The target is a DUF2442 domain-containing protein.

Target sequence: MSTLRIEQSEARAQHVKVTADTLTVDLTDGRTISVPLAWFPRLLHGSVSERSNWRFIARGEGIHWTNLDEDISVEGLLHGQQSRESHASLERWLKNRQRKKSSHDKTPNRGLQPTLCTQKTRARRG

Starting binder: MSPEERAMAFQEEVPDYYFLIKMAGERKDKEAFEKLLSELKKMLKEGIEELRALFKEESSEKRRELDNFIKEILRRKKEKVRAAAKILYQ

Backbone model:
Amino acid sequence: MSTLRIEQSEARAQHVKVTADTLTVDLTDGRTISVPLAWFPRLLHGSVSERSNWRFIARGEGIHWTNLDEDISVEGLLHGQQSRESHASLERWLKNRQRKKSSHDKTPNRGLQPTLCTQKTRARRG
Amino acid sequence: MSPEERAMAFQEEVPDYYFLIKMAGERKDKEAFEKLLSELKKMLKEGIEELRALFKEESSEKRRELDNFIKEILRRKKEKVRAAAKILYQ
């Protein structure tokens, strides 16, 4: 009886669903992975709109949430990897979110916003 | 494309490189890590040169905002690359 090789290509994300408590990812090899949303605090703290604002990166090897500046790898999910973002990093991100929400949006300057840049530069994938 | 639109497009290119560099570190793939880092450095250099040229005639306030924007992108690059390198070379 010969040994069969079951898979020769890397599995990639092809469908993503985010609920209030669960991240679910369908893979190209037929597997579905569901993990608690709390594994990724930026997703947990995100609005419904922000949670839905994602795109594939690296041809589906990863998923990126633009406004939350979070990325999650399929390989990481398969190995049970949670966010590795430090509490300090997360707290800074949360503080900047609150400052941005409470700031006046009446600034007439349509140039680059330091808050957006800060949010991007402070975001680290956990 | 306006200078601001080009800056936003440049910013949107960065997450893909950071993701791929992180994966190379986690996979212990030194060759991919070095190749991706070289590609990221080239992309950043060319994009920053382009942005500075586009913002050359803007107000001093807008040019200062561009400098801060670039500074933060470079700080994130250092942070992301360092994290991946620690995993790769441990």

Every structure and binding effect described here is a computed prediction, not a measurement.

## Step 1: Q11Y and E72L

Problem: I need a binder at least as good as the running best, currently the starting design. Does the Q11Y/E72L variant clear that bar?

Solution: Yes, it is predicted to match it. On the binder's first helix, Gln11 has no lasting contact, while Tyr11 rests against target Thr66 and hydrogen-bonds to its backbone. Binder position 72, on the third helix, stays unengaged. The new contact brings no net gain, and a tie leaves the running best unchanged.

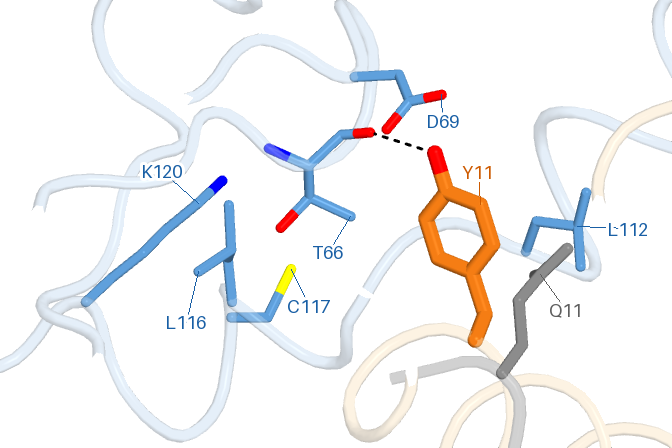
Q11Y, with the old side chain in gray, the new in orange, and target residues including Thr66 and Leu112 in blue. Throughout, dashed lines are the polar contacts of just the one model drawn; the description keeps to bonds found in a majority of the models.

## Step 2: Q11H and R76F

Problem: Is the Q11H/R76F variant predicted to bind more tightly than the running best?

Solution: No, less tightly in the model. The binder's Arg76, on the third helix, forms a salt bridge with target Asp69. Phe76 still touches that aspartate but cannot balance its charge, and His11 only grazes target Thr115 and Leu116. The lost bridge is a plausible cost, though the substitutions are not tested separately. Both are dropped.

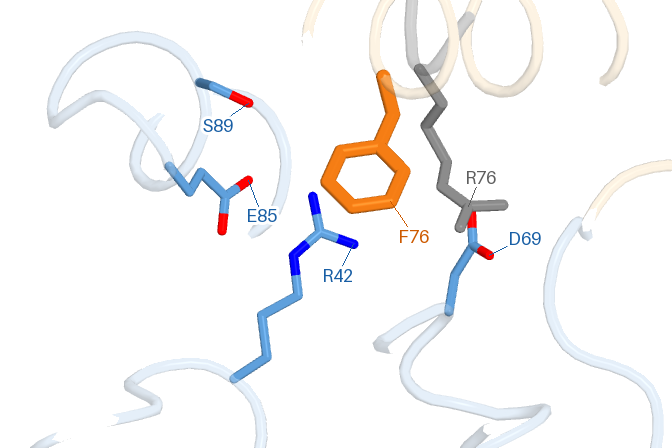
R76F with target Arg42, Asp69 and Glu85, the old binder overlaid on the new pose.

## Step 3: R27A and E72L

Problem: True or false: the R27A/E72L variant would outperform the running best in predicted binding.

Solution: False, it is expected to underperform. On the binder's first helix, Arg27 forms salt bridges with target Glu61 and Glu75, which the short, neutral Ala27 gives up. Leu72 merely brushes target Asn96. Since E72L is tolerated in step 1, the missing arginine is the likelier cause. Neither is kept.

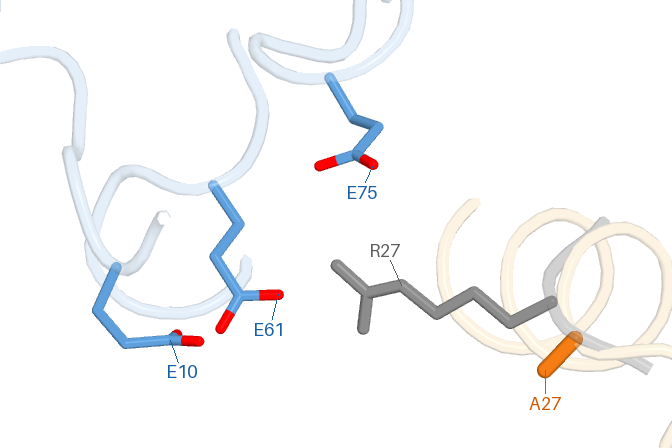
R27A with target Glu10, Glu61 and Glu75.

## Step 4: E26R and R75D

Problem: Does the E26R/R75D variant at least equal the running best?

Solution: Yes, the prediction puts them level. The binder settles a little differently, and Arg26 on its first helix hydrogen-bonds to target Gln81, which Glu26 only skims. Binder position 75 has no stable partner with either charge. The starting design stays.

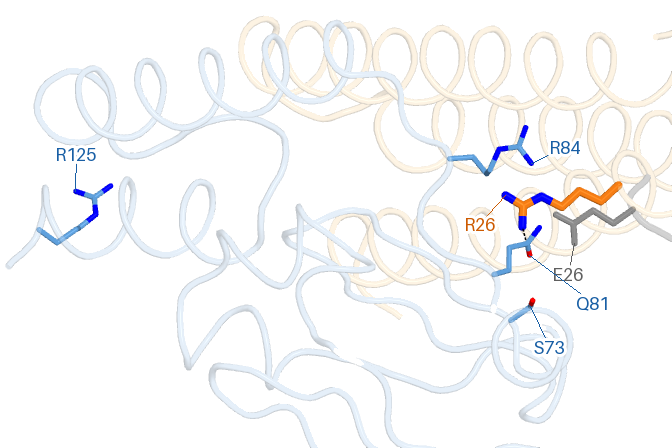
E26R with target Ser73, Gln81 and Arg84.

## Step 5: L66I and I73F

Problem: Should we expect tighter binding from L66I/I73F than from the running best?

Solution: No, predicted binding is about as tight. On the binder's third helix, Ile66 loses leucine's faint touch on target Leu112, and position 73 engages nothing before or after. As the binder shifts, its Arg75 meets target Arg92 and its Arg76 pairs with target Glu85, without overall benefit. Neither substitution carries forward.

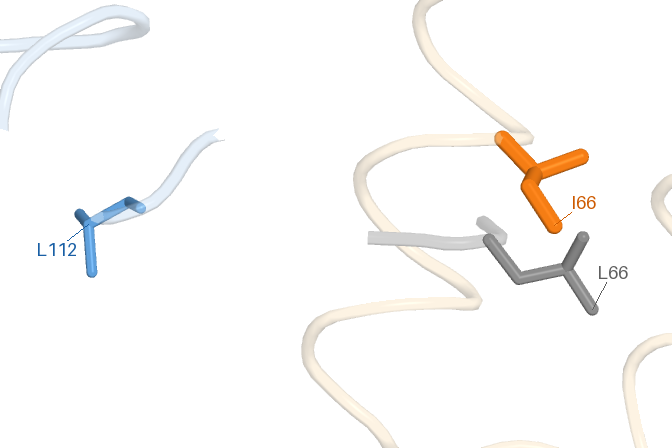
L66I with target Leu112.

## Step 6: A7K and F55Y

Problem: True or false: A7K/F55Y would beat the running best.

Solution: False, the two are predicted to tie. The binder's Ala7 (first helix) and Phe55 (second helix) both lie against target Leu112, and their more polar replacements let go of it. These hydrophobic contacts therefore look dispensable. The running best stands.

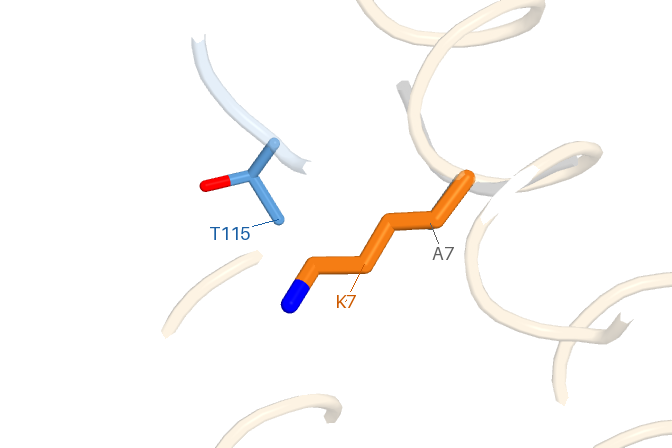
A7K with target Thr115, the old binder overlaid on the new pose.

## Step 7: M8V and E65Y

Problem: The bar is the running best. Does M8V/E65Y reach it?

Solution: Yes, it is a computed match. The binder's Met8 and Glu65 each graze target Leu112. The shorter Val8 loses touch, while Tyr65 on the third helix packs against that leucine, a reasonable partner for an aromatic ring. The changes may offset each other, and neither is adopted.

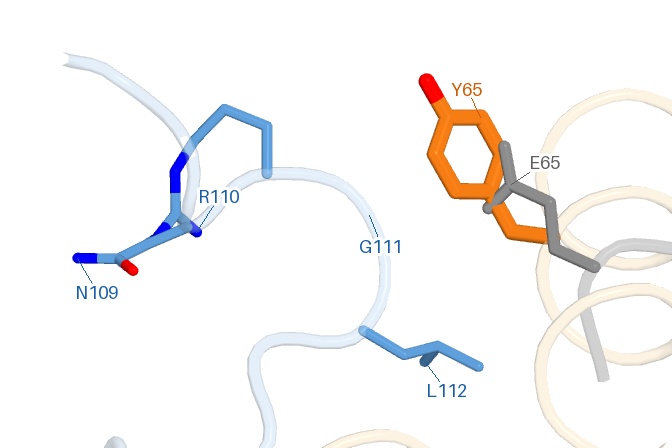
E65Y with the target loop from Asn109 to Leu112.

## Step 8: E12Y and E61K

Problem: Does E12Y/E61K hold the target more tightly than the running best in the model?

Solution: No, it is predicted to hold about as tightly. Glu12, on the binder's first helix, makes a backbone hydrogen bond to target Arg55. Tyr12 preserves that bond and also leans on the arginine. Binder position 61 stays clear of the target. Nothing is carried forward.

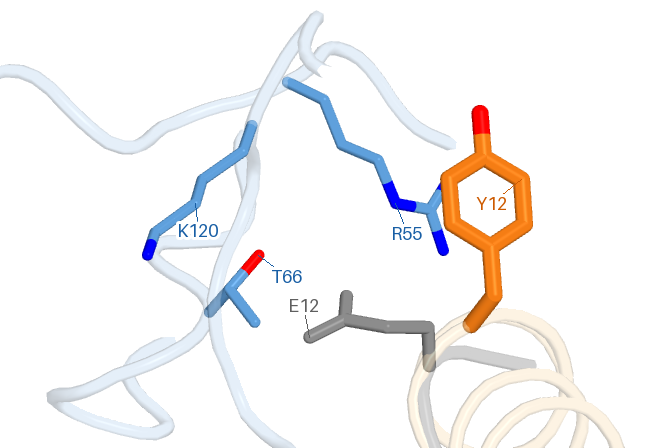
E12Y with target Arg55, Thr66 and Lys120.

## Step 9: A7P and F19Y

Problem: True or false: A7P/F19Y would outperform the running best.

Solution: False, it is predicted to do far worse and is discarded. The binder's Phe19, on the first helix, normally nestles among target Ile57, Ala58, Glu61, Gly62 and Ser73, while Ala7 touches target Leu112. The variant cannot be placed reliably, so its contacts are unknown. Tyrosine's hydroxyl may fit poorly at that site, proline may distort the helix, or both.

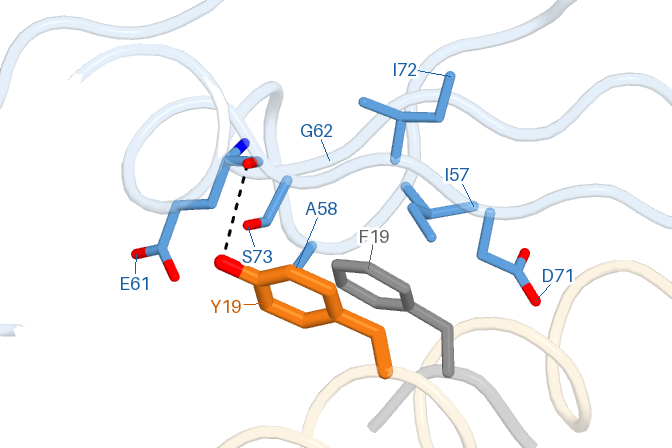
F19Y with target Ile57, Ala58, Glu61, Gly62 and Ser73.

## Step 10: F19E and E72Y

Problem: Is F19E/E72Y at least as good as the running best?

Solution: No, it falls far short in the prediction and is rejected. Again no trustworthy arrangement emerges. Glutamate replaces the binder's ring beside target Ile57 and Ala58 with a charge that would be costly to bury. Binder Glu72 has no firm contact to lose, so suspicion falls on F19E, although it is not isolated.

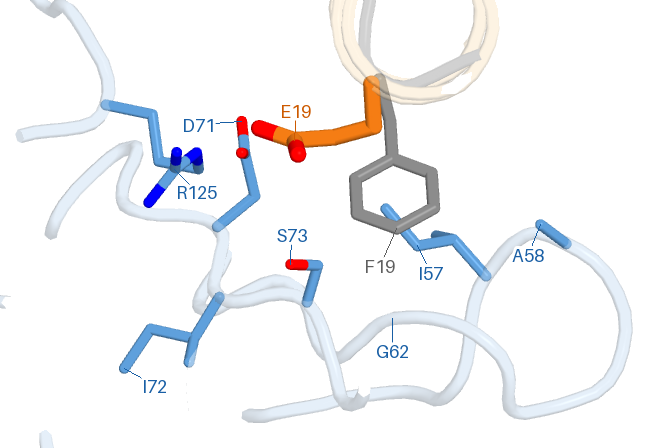
F19E overlaid on the earlier pose, with target Ile57, Ala58, Gly62 and Ser73.

## Step 11: E72Q and E79D

Problem: Is E72Q/E79D expected to bind more tightly than the running best?

Solution: No, its computed binding is much the same. On the binder's third helix, Asp79 gains a hydrogen bond to target Ser89 and a salt bridge with target Arg92, where Glu79 has no regular partner. Binder Gln72 stays free. The new polar bonds may barely repay the cost of displacing water. The starting design remains.

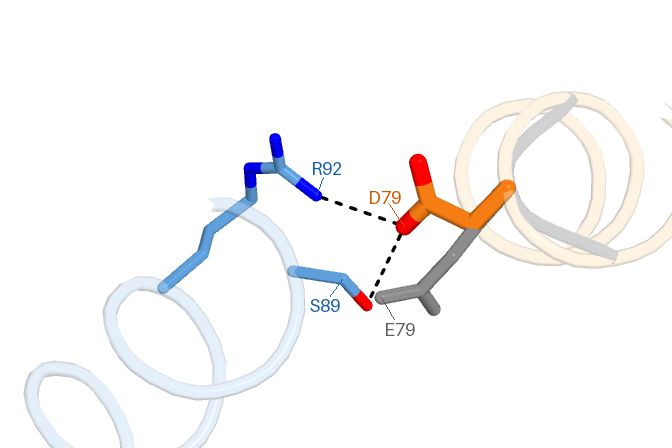
E79D with target Ser89 and Arg92, the old binder overlaid on the new pose.

## Step 12: E65Y and N68F

Problem: True or false: E65Y/N68F would improve on the running best.

Solution: False, the prediction is a tie. Binder position 65 trades a light touch on target Leu112 for tyrosine packing against Pro108. Phe68 reaches target Thr107, where the asparagine makes no lasting contact. As in step 7, extra aromatic contact with this target loop yields no advantage, and neither substitution is kept.

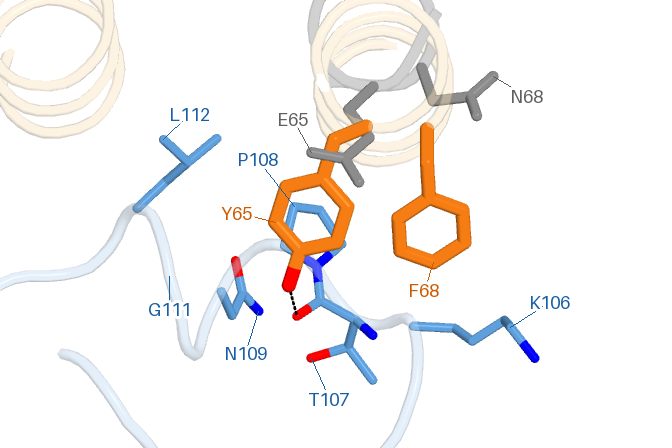
E65Y and N68F with target Thr107, Pro108 and Leu112.

## Step 13: E12K and K80L

Problem: I want to match or exceed the running best. Does E12K/K80L manage it?

Solution: No, it is predicted to fall short. The binder's Lys12 loses the backbone hydrogen bond to target Arg55 and hardly reaches that residue. Repulsion between positive charges would fit, given that neutral tyrosine is tolerated here. Binder position 80 has no stable contact either way, but K80L could still contribute. Both are dropped.

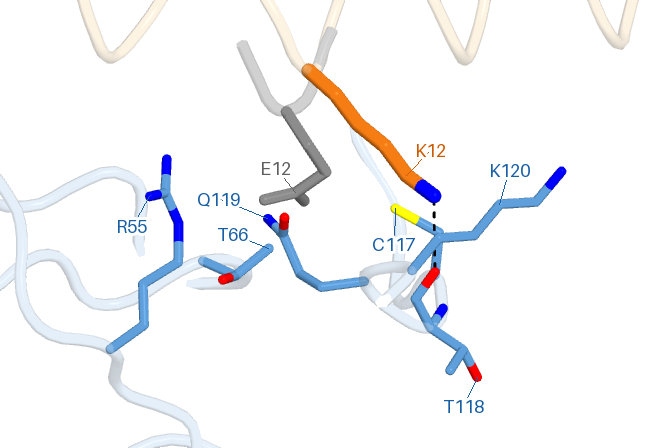
E12K with target Arg55, Thr66 and Lys120.

## Step 14: K22H and M23K

Problem: Does K22H/M23K give tighter predicted binding than the running best?

Solution: No, the two come out about equal. On the binder's first helix, His22 gives up lysine's slight contact with target Asp71, while Lys23 forms a salt bridge with target Glu61 in place of an unengaged methionine. The charges suit each other, but the running best is unchanged.

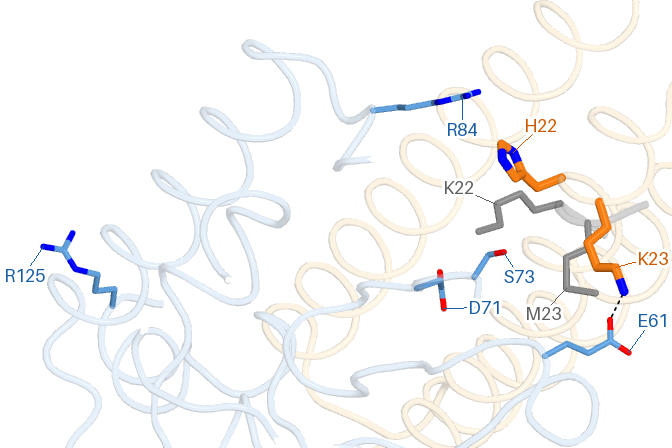
M23K and K22H with target Glu61, Asp71 and Ser73.

## Step 15: R6K and D16E

Problem: True or false: R6K/D16E would outperform the running best.

Solution: True, it is predicted to bind better. The binder's Asp16, on the first helix, forms a salt bridge with target Arg55 and touches Ile57. The longer Glu16 instead hydrogen-bonds to the backbone of target Ala58, and the repositioned binder brings its Ile87 against target Arg84. Binder position 6 remains unengaged. Extra reach may permit a better fit, though neither substitution is tested alone. Both enter the new running best.

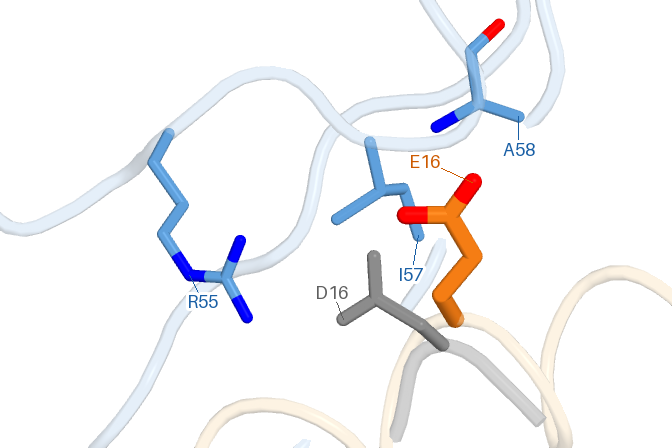
D16E with target Arg55, Ile57 and Ala58.

## Step 16: E26R and R27E

Problem: Does adding E26R/R27E give a binder at least as good as the updated running best?

Solution: No, its predicted binding is far worse. The binder's Arg27 pairs with target Glu75, whereas Glu27 finds no partner. Arg26 takes over that salt bridge, but the binder moves: its Lys80 loses target Asp69, its Ile87 leaves target Arg84, and its Arg76 approaches the similarly charged target Arg42. A few new polar bonds do not compensate. Together with step 3, this suggests the positive charge belongs at position 27. Neither substitution is kept.

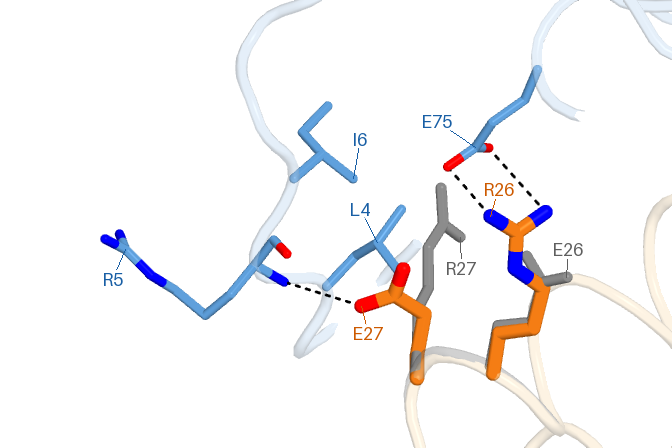
E26R and R27E with target Arg5 and Glu75, the old binder overlaid on the new pose.

## Step 17: P15D and E49K

Problem: Is P15D/E49K predicted to bind more tightly than the running best?

Solution: Yes, far more tightly in the model. The binder's Pro15 simply rests on target His64. Asp15 keeps that contact, hydrogen-bonds to the histidine and forms a salt bridge with target Arg55. Binder Glu12, Phe19 and Arg76 gain packing against target Arg55, Asp71 and Asp69, respectively, while binder Glu16 loses its bond to target Ala58.

Aspartate plausibly suits this basic patch, and removing proline may steady the first helix. Position 49, on the binder's second helix, has no persistent target contact, but its share cannot be separated. Both substitutions join the running best.

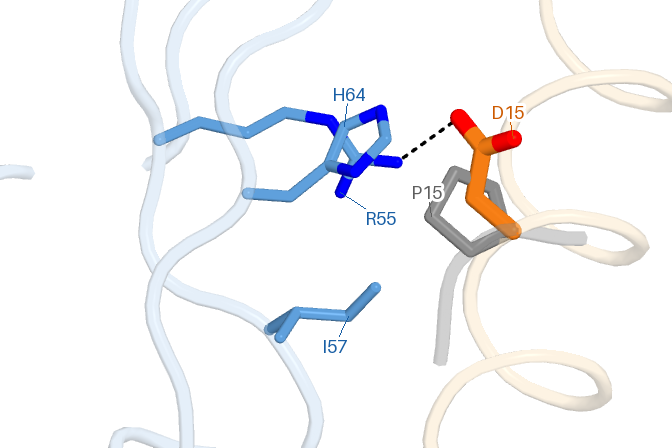
P15D with target Arg55, Ile57 and His64.

## Step 18: E4A and L20Y

Problem: True or false: E4A/L20Y would surpass the running best.

Solution: False, they are expected to tie. On the binder's first helix, Leu20 only skims target Ala58, whereas Tyr20 presses against it and hydrogen-bonds to target Glu61. Binder position 4 moves its glancing contact from target Gly111 to Leu112. Binder Glu16 regains its bond to target Ala58, but binder Glu12 slips off target Arg55. These changes may cancel, and neither substitution is retained.

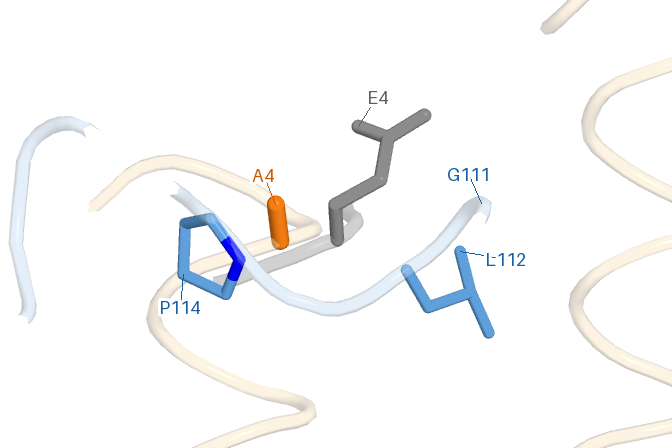
E4A with target Gly111, Leu112 and Pro114.

## What this target wants

The best design carries R6K, P15D, D16E and E49K. It is predicted to bind far better than the start, with a confidently modelled interface.

Final binder: MSPEEKAMAFQEEVDEYYFLIKMAGERKDKEAFEKLLSELKKMLKEGIKELRALFKEESSEKRRELDNFIKEILRRKKEKVRAAAKILYQ

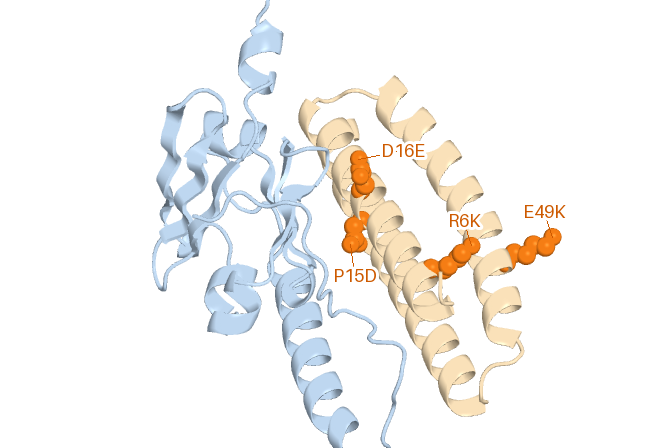
The final complex, with the target in pale blue, the binder in pale orange and side chains that differ from the start as orange spheres.

The predictions favor an interface carried by the binder's first and third helices. On the first, they favor phenylalanine at 19 against the target surface around Ile57, Ala58 and Gly62. Acidic residues suit the neighboring patch: aspartate at 15 for target Arg55 and His64, and glutamate at 16 alongside target Ile57. Further along, arginine at 27 complements target Glu75.

On the third helix, the favored design offers positive Arg76 and Lys80 to target Asp69, with the lysine also reaching target Asp71. Hydrophobic binder residues Phe69 and Ile87 rest on target Leu112 and Arg84, though neither position is varied.

Because substitutions come in pairs, the warnings are inferences: avoid a hydroxyl or negative charge at binder position 19, lysine at 12, a new proline in the first helix, and loss of arginine at 27 or 76. Extra contacts around the edges generally leave predicted binding unchanged. The predictions favor keeping the central phenylalanine and matching the target's charges around it.